# A helical minibinder against a pentapeptide repeat protein

The target was a pentapeptide repeat domain protein from Acaryochloridaceae: MRLLVYDQSRDHFALNSIHLDRGEAMMTVMNRDDFVAQYASGKRDFAGANLRGIALSEMDLSAVNFQDVYLAGADLESVDLGEANLQGSNLRGADLGGAFLQSANLKGADLRGANLMGADLREAELSDARLAAADYDRNTHFPTGFHPETAKMHLVS

The starting design was an 85-residue minibinder: MKKKSDEEKTREEFREARAETFVEFEDELEELKGLSKDELYKRAEELFVKYVKKYEKESGGPMPKEFVEEFGRMFKRQVDAVIEE

Co-folded model of the target and the binder:
């Protein structure tokens, strides 16, 4: 693997955000300012919202309803999602490093490729969650009976 | 209304840039499902280099080594996740 080798290629290809015929072109992405304003106004139900790539690090979002939310690639470092509803959410590649997810509902959530190093998942509901290639370390806390090796997670030493 | 240190602001900016880059990279990977592992890693490496250069242009200096390593792990995780599908 050579992903950590810096290459000074002169390739000027820019990745355009080309949306395939999948659902992203059908849903408006909510930016951070709009989310924060709605949250500050008291809104707690964001089910189905498109929050792809949003930066919400260190926010207190405990008990928020994020059912079926698109959070792929979101910055959720050290966020408080304790007791949140994340059932069916798309968290592919999200950064949940150090996040508080105690008692969160993650049933059926897609966490493939997520960063979970240092996350607290004690008492979280992980049935049917997909966790392949997600990072964890010895500071990550899992619910009783959960086996990260069986879920094909990657231990970062 | 907390005042953030320069180091905290820099780290916050890096995390935001990383999240934006992930979104672009994920779209590319969706188009490339079915390609070989070698091709997927090659595409990830190309994007990684482009983003590091973009960061350095916008920040006015080199990307700190720690951020380069975190960013590289992100790209590797995404390719590995696609391969596991």
């Amino acid at each position: 693997m050579r992903l950590l080798v810096y290459d000074q290629s002169r390739d000027h290809f820019a990745l355009n955000s080309i949306h395939l015929d999948r659902g992203e072109a059908m849903m408006t992405v909510m930016n951070r300012d709009d989310f924060v304003a709605q949250y500050a106004s008291g809104k707690r139900d964001f089910a189905g919202a498109n929050l792809r790539g949003i930066a919400l690090s260190e926010m207190d979002l405990s008990a928020v309803n994020f059912q079926d939310v698109y959070l792929a690639g979101a910055d959720l470092e050290s966020v408080d999602l304790g007791e949140a509803n994340l059932q069916g959410s798309n968290l592919r590649g999200a950064d949940l490093g150090g996040a508080f997810l105690q008692s969160a509902n993650l049933k059926g959530a897609d966490l493939r490729g997520a960063n979970l190093m240092g996350a607290d998942l004690r008492e979280a509901e992980l049935s049917d969650a997909r966790l392949a290639a997600a990072d964890y370390d010895r500071n990550t806390h899992f619910p009783t009976g959960f086996h990260p090796e069986t879920a094909k997670m990657h231990l970062v030493s | 209304m907390k005042k953030k240190s320069d180091e905290e602001k820099t780290r916050e900016e890096f995390r935001e840039a990383r999240a934006e880059t992930f979104v672009e990279f994920e779209d590319e990977l969706e188009e490339l499902k079915g390609l070989s592992k070698d091709e997927l890693y090659k595409r990830a490496e190309e994007l990684f280099v482009k983003y590091v250069k973009k960061y350095e242009k916008e920040s006015g200096g080199p990307m700190p080594k720690e951020f380069v390593e975190e960013f590289g792990r992100m790209f590797k995780r995404q390719v590995d996740a696609v391969i596991e599908e």

The site was a stretch of target loops where small residues, including G53, G73, G93 and G113, lay among charged ones. Binder helix 1 covered the region around target R52 and D75, while helix 3 and the tail reached toward target R112, D135 and K152. All structures and effects described here are a model's predictions, plausible but untested.

## Charged positions on the helices

Round 1 combined R15H, D27Y and F75Y, and computed binding fell sharply. On helix 1, R15 had formed salt bridges with target D75 and E77, and D27 with target R52, while F75 on helix 3 had no steady contact. The model could not place the variant reliably, perhaps because shorter, mostly neutral histidine and uncharged tyrosine could not sustain those pairings.

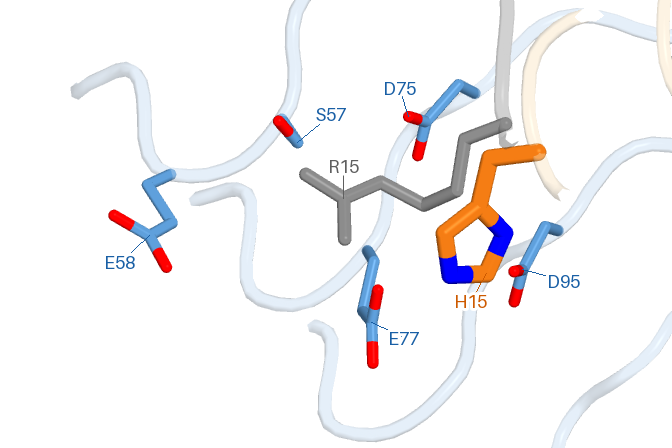
R15H near target S57, D75 and E77, with the old side chain gray, the new one orange and target residues blue. The close-ups each come from a single predicted structure, whose polar contacts are dashed; the discussion ignores those that don't recur across predictions.

In round 2, K50S and R73L came out far behind in the prediction, with no dependable binding geometry. K50 on helix 2 had no lasting contact, and R73 on helix 3 only grazed target M117 and D135. These contacts did not explain the loss.

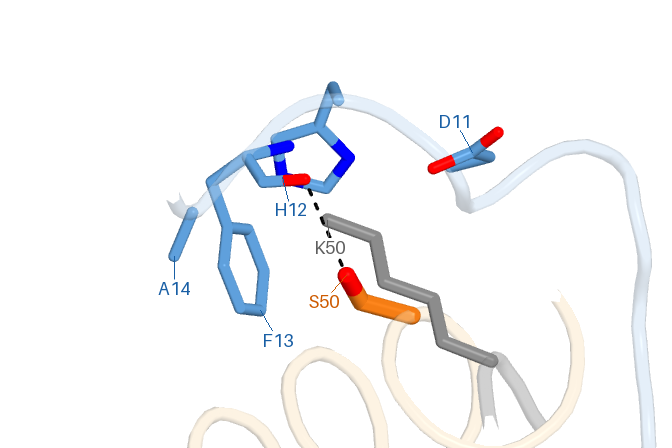
K50S with target D11, H12, F13 and A14.

Round 3 paired R73K with R77Y, and the predicted effect was strongly negative. Binder R77 on helix 3 had hydrogen-bonded to the backbone of target G113, lain against A114 and N115, and formed a salt bridge with D135. Lysine preserved the charge at 73, so losing R77 seemed the likelier reason that no clear complex emerged.

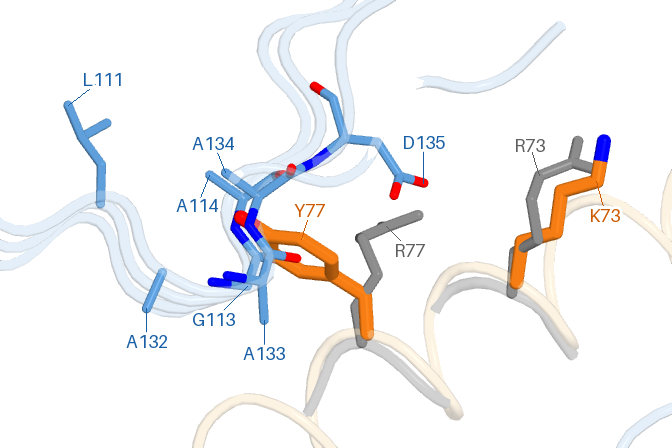
R77Y and R73K, laid onto the earlier pose, near target G113, A114 and D135.

## Packing and charge across the loops

Round 4 introduced V23F and V82F, and computed binding went up. V23 on helix 1 had touched target R52 and made a backbone hydrogen bond to it, whereas F23 packed against R52, G53 and A72. Position 82 on helix 3 only brushed target R92 before and after, suggesting that the broad ring at 23 mattered more. As the binder shifted, its R18 exchanged a salt bridge with target D95 for a hydrogen bond to the G73 backbone, and its E26 lost the bridge to target R52. Both mutations entered the working design.

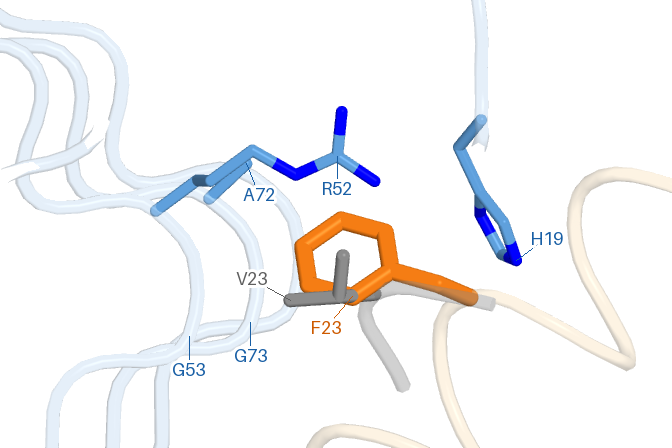
V23F beside target R52, G53 and A72.

The helix 3 mutations of round 5, R73V, R77V and D80W, were expected to hurt badly. R73 and D80 had been marginal contacts, but valine at 77 could offer neither arginine's side-chain hydrogen bond to target G113 nor its charge for D135. That may have been why the placement became uncertain.

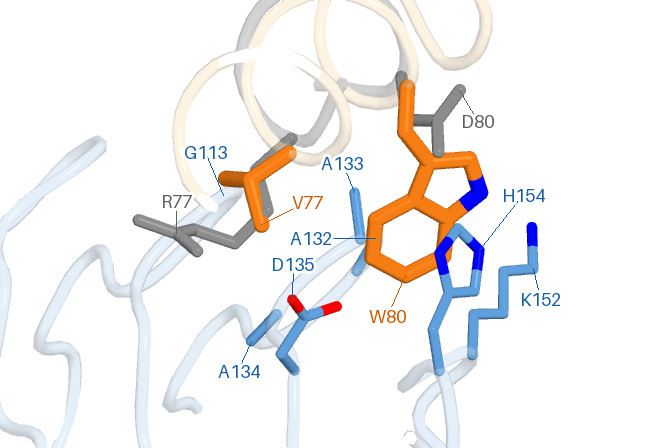
R77V and D80W, laid onto the earlier pose, near target G113, A133 and D135.

With R15H, A19Y and E85W in round 6, computed binding dropped steeply and no convincing arrangement remained. The mutations removed the charges that paired R15 with target D75 and E77, and the terminal E85 with target R92. Tyrosine may also have crowded the spot where A19 on helix 1 had rested on target G53.

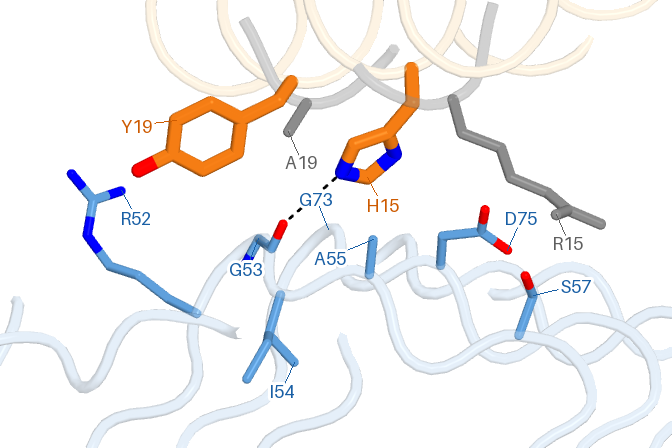
R15H and A19Y near target G53, S57 and D75.

Round 7 tested R77M, F82Y and E84K, which finished far behind in the prediction, without a settled position on the target. Methionine kept much of arginine's length but lacked its charge for target D135. Lysine at 84, late in helix 3, put a positive charge where glutamate had paired with target K152. Either seemed more consequential than altering the peripheral F82.

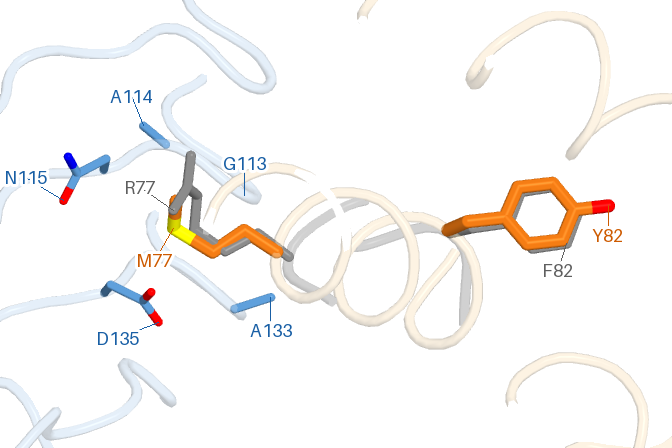
R77M and F82Y, laid onto the earlier pose, near target G113, N115 and D135.

## Helix 1 and its neighbors

For R15T and A19N in round 8, the predicted effect was negative. In a shifted complex, N19 hydrogen-bonded to the backbone of target G53, where alanine had simply packed. T15, however, only skimmed target A55 and D75. The new bond apparently did not compensate for arginine's lost salt bridges.

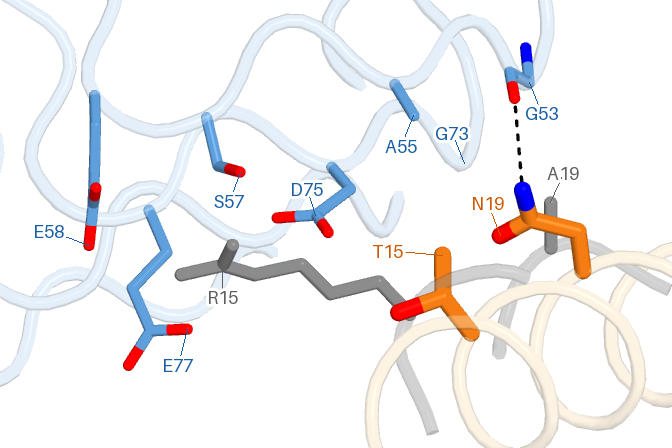
R15T and A19N near target G53, A55, D75 and E77.

Round 9 brought E24D on helix 1 and E70L on helix 3, and computed binding went far down. Neither glutamate had a consistent target contact, so the interface offered no explanation for the poorly defined complex.

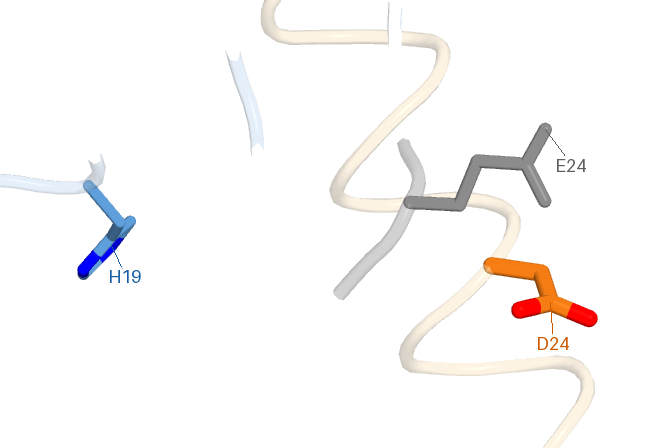
E24D with target H19.

In round 10, R15K, R18L and F22Y were expected to hurt greatly, and the model found no trustworthy fit. R18 had hydrogen-bonded to the backbones of target G73 and G93, which a leucine side chain cannot do. Lysine kept the charge at 15 but lacked arginine's broad hydrogen-bonding tip. F22, which had rested on the same glycines, kept an aromatic ring.

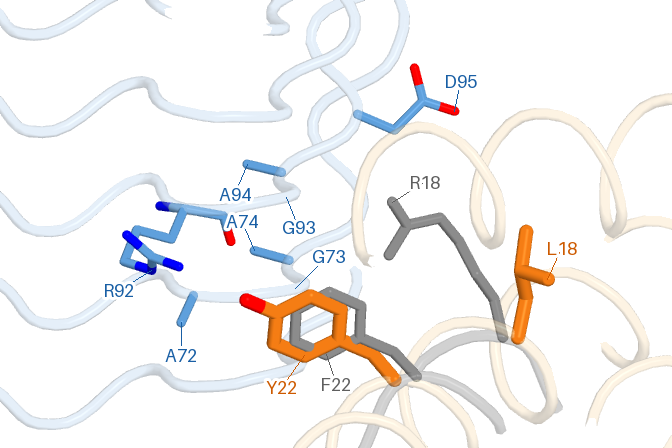
F22Y and R18L near target G73, R92, G93 and D95.

Round 11 combined F22Y, D27E and E70K, and came out ahead in the prediction. With the binder repositioned, Y22 still packed on target G73 and G93 and added a hydrogen bond to the R92 backbone. K70 formed a new salt bridge with target E77, while position 27 merely traded a faint contact with target H19 for one with target R22. Either new bond could have contributed, and all three mutations joined the working design. Tyrosine at 22 was thus unlikely to have caused the loss in round 10 by itself.

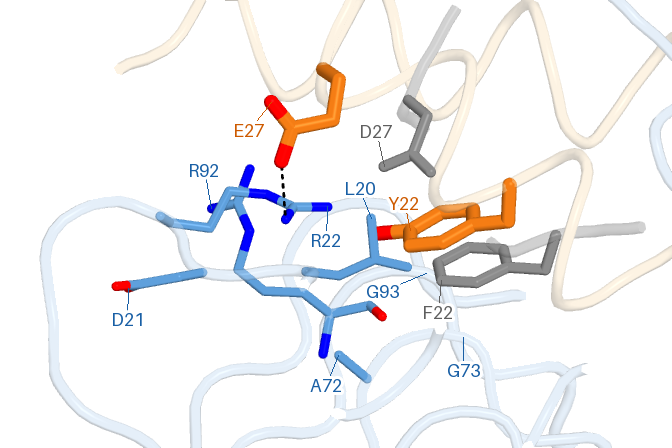
F22Y and D27E near target R22, G73, R92 and G93.

## Aromatic contacts and the C-terminal end

Computed binding went down in round 12, with E24I, K54M and E84Y. The binder moved, I24 packed on target V5, and M54 on helix 2 remained a glancing contact. Y84 lay against target A132, A133 and K152 but lacked glutamate's salt bridge to that lysine. The extra packing seemed a poor exchange for the charge pair.

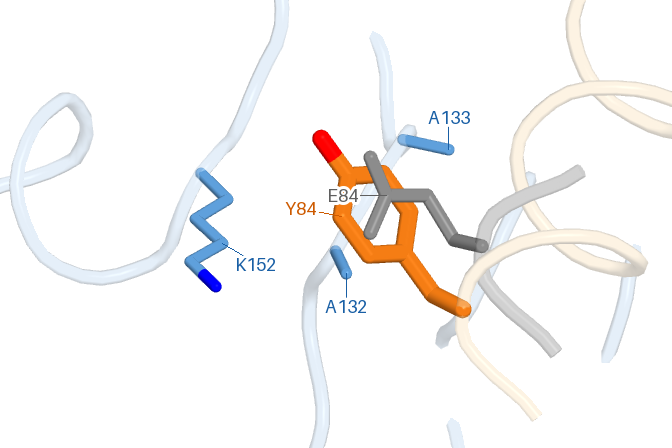
E84Y beside target A132, A133 and K152.

The predicted effect of F23D and R73N in round 13 was heavily negative. D23 gained a salt bridge with target R52 but gave up the ring's packing, and N73 lost arginine's light contacts. The binder shifted, separating its R18 and Y22 from target G93, breaking the Y22 bond to target R92, and bringing its E16 near the like-charged target D33. The ring at 23 may therefore have helped seat the whole helix.

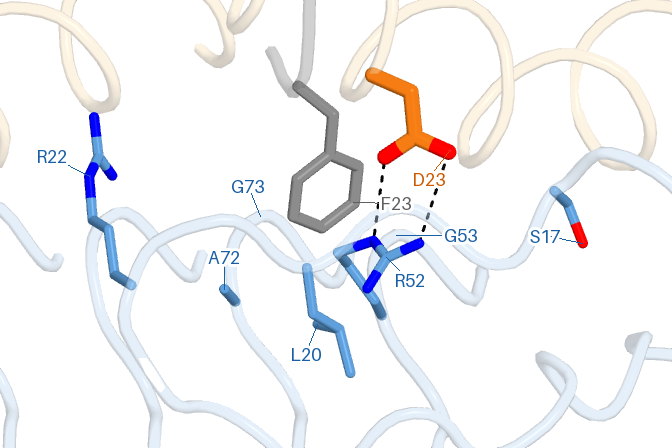
F23D near target R52, G53 and A72.

Round 14, Y22T with R73M, fell well behind in the prediction, by a large margin and with no secure placement. Threonine retained a hydroxyl but was probably too short to cover target G73 and G93 or reach the R92 backbone. Losing the lightly engaged R73 could also have contributed.

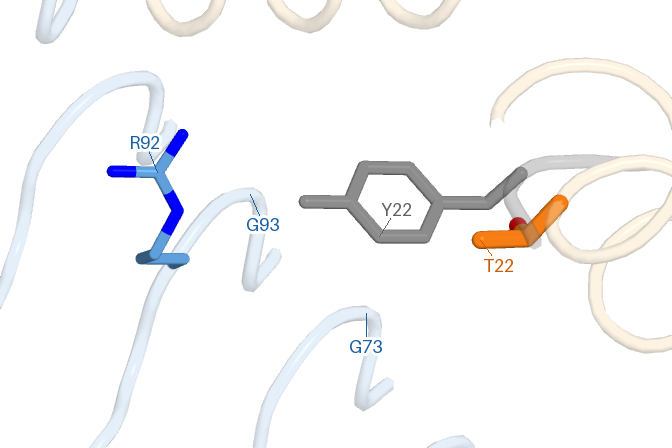
Y22T, laid onto the earlier pose, near target G73, R92 and G93.

In round 15, T21A and E85D were expected to help. Position 21 on helix 1 had no steady contact in either form, although alanine generally favors helices. E85 had paired with target R92 alone, whereas the shorter D85 bridged both R92 and R112, a plausible source of the gain. In the adjusted complex, binder R15 regained a hydrogen bond to target S57, and binder A19 lost its packing on target G53. Both mutations were kept.

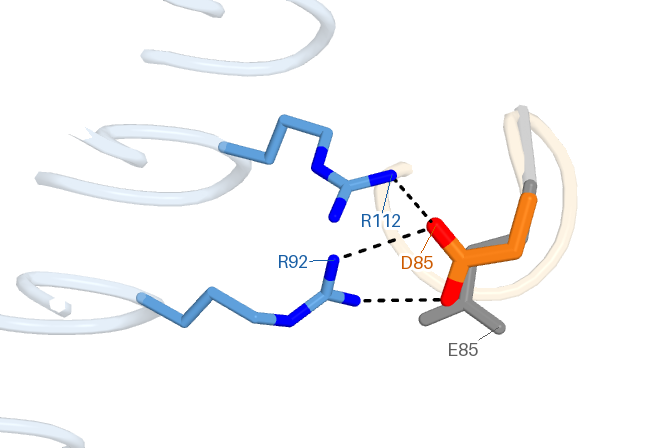
E85D with target R92 and R112.

## The interface as a whole

The best design carried T21A, F22Y, V23F, D27E, E70K, V82F and E85D. It came out far ahead of the start in the prediction, with a confidently modelled interface.

Its sequence was: MKKKSDEEKTREEFREARAEAYFEFEEELEELKGLSKDELYKRAEELFVKYVKKYEKESGGPMPKEFVEKFGRMFKRQVDAFIED

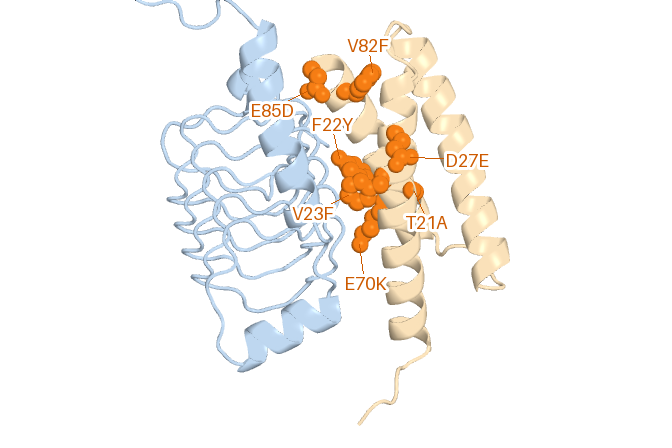
The final complex, with the target pale blue, the binder pale orange and side chains that differ from the start as orange spheres.

Because mutations always came in groups, each position's role remained an inference. On helix 1, the predictions favored aromatic rings over the target's exposed glycines: Y22 on G73 and G93, with a hydrogen bond to the R92 backbone, and F23 on R52, G53 and A72. Beside them, they favored arginine at 15 for target S57 and D75, and at 18 for the target's G73 and G93 backbones.

On helix 3 and the tail, they favored complementary charges: binder K70 for target E77, binder R77 for target D135 and the G113 backbone, binder E84 for target K152, and binder D85 for target R92 and R112. The small binder A81 packed against target R112.

The predictions argued against small polar residues at 22 and 23, replacing the arginines at 15, 18 and 77, and removing the negative charge at 84 or 85. Every variant lacking binder R73 also fell far behind, so keeping it was the cautious choice despite its faint contacts.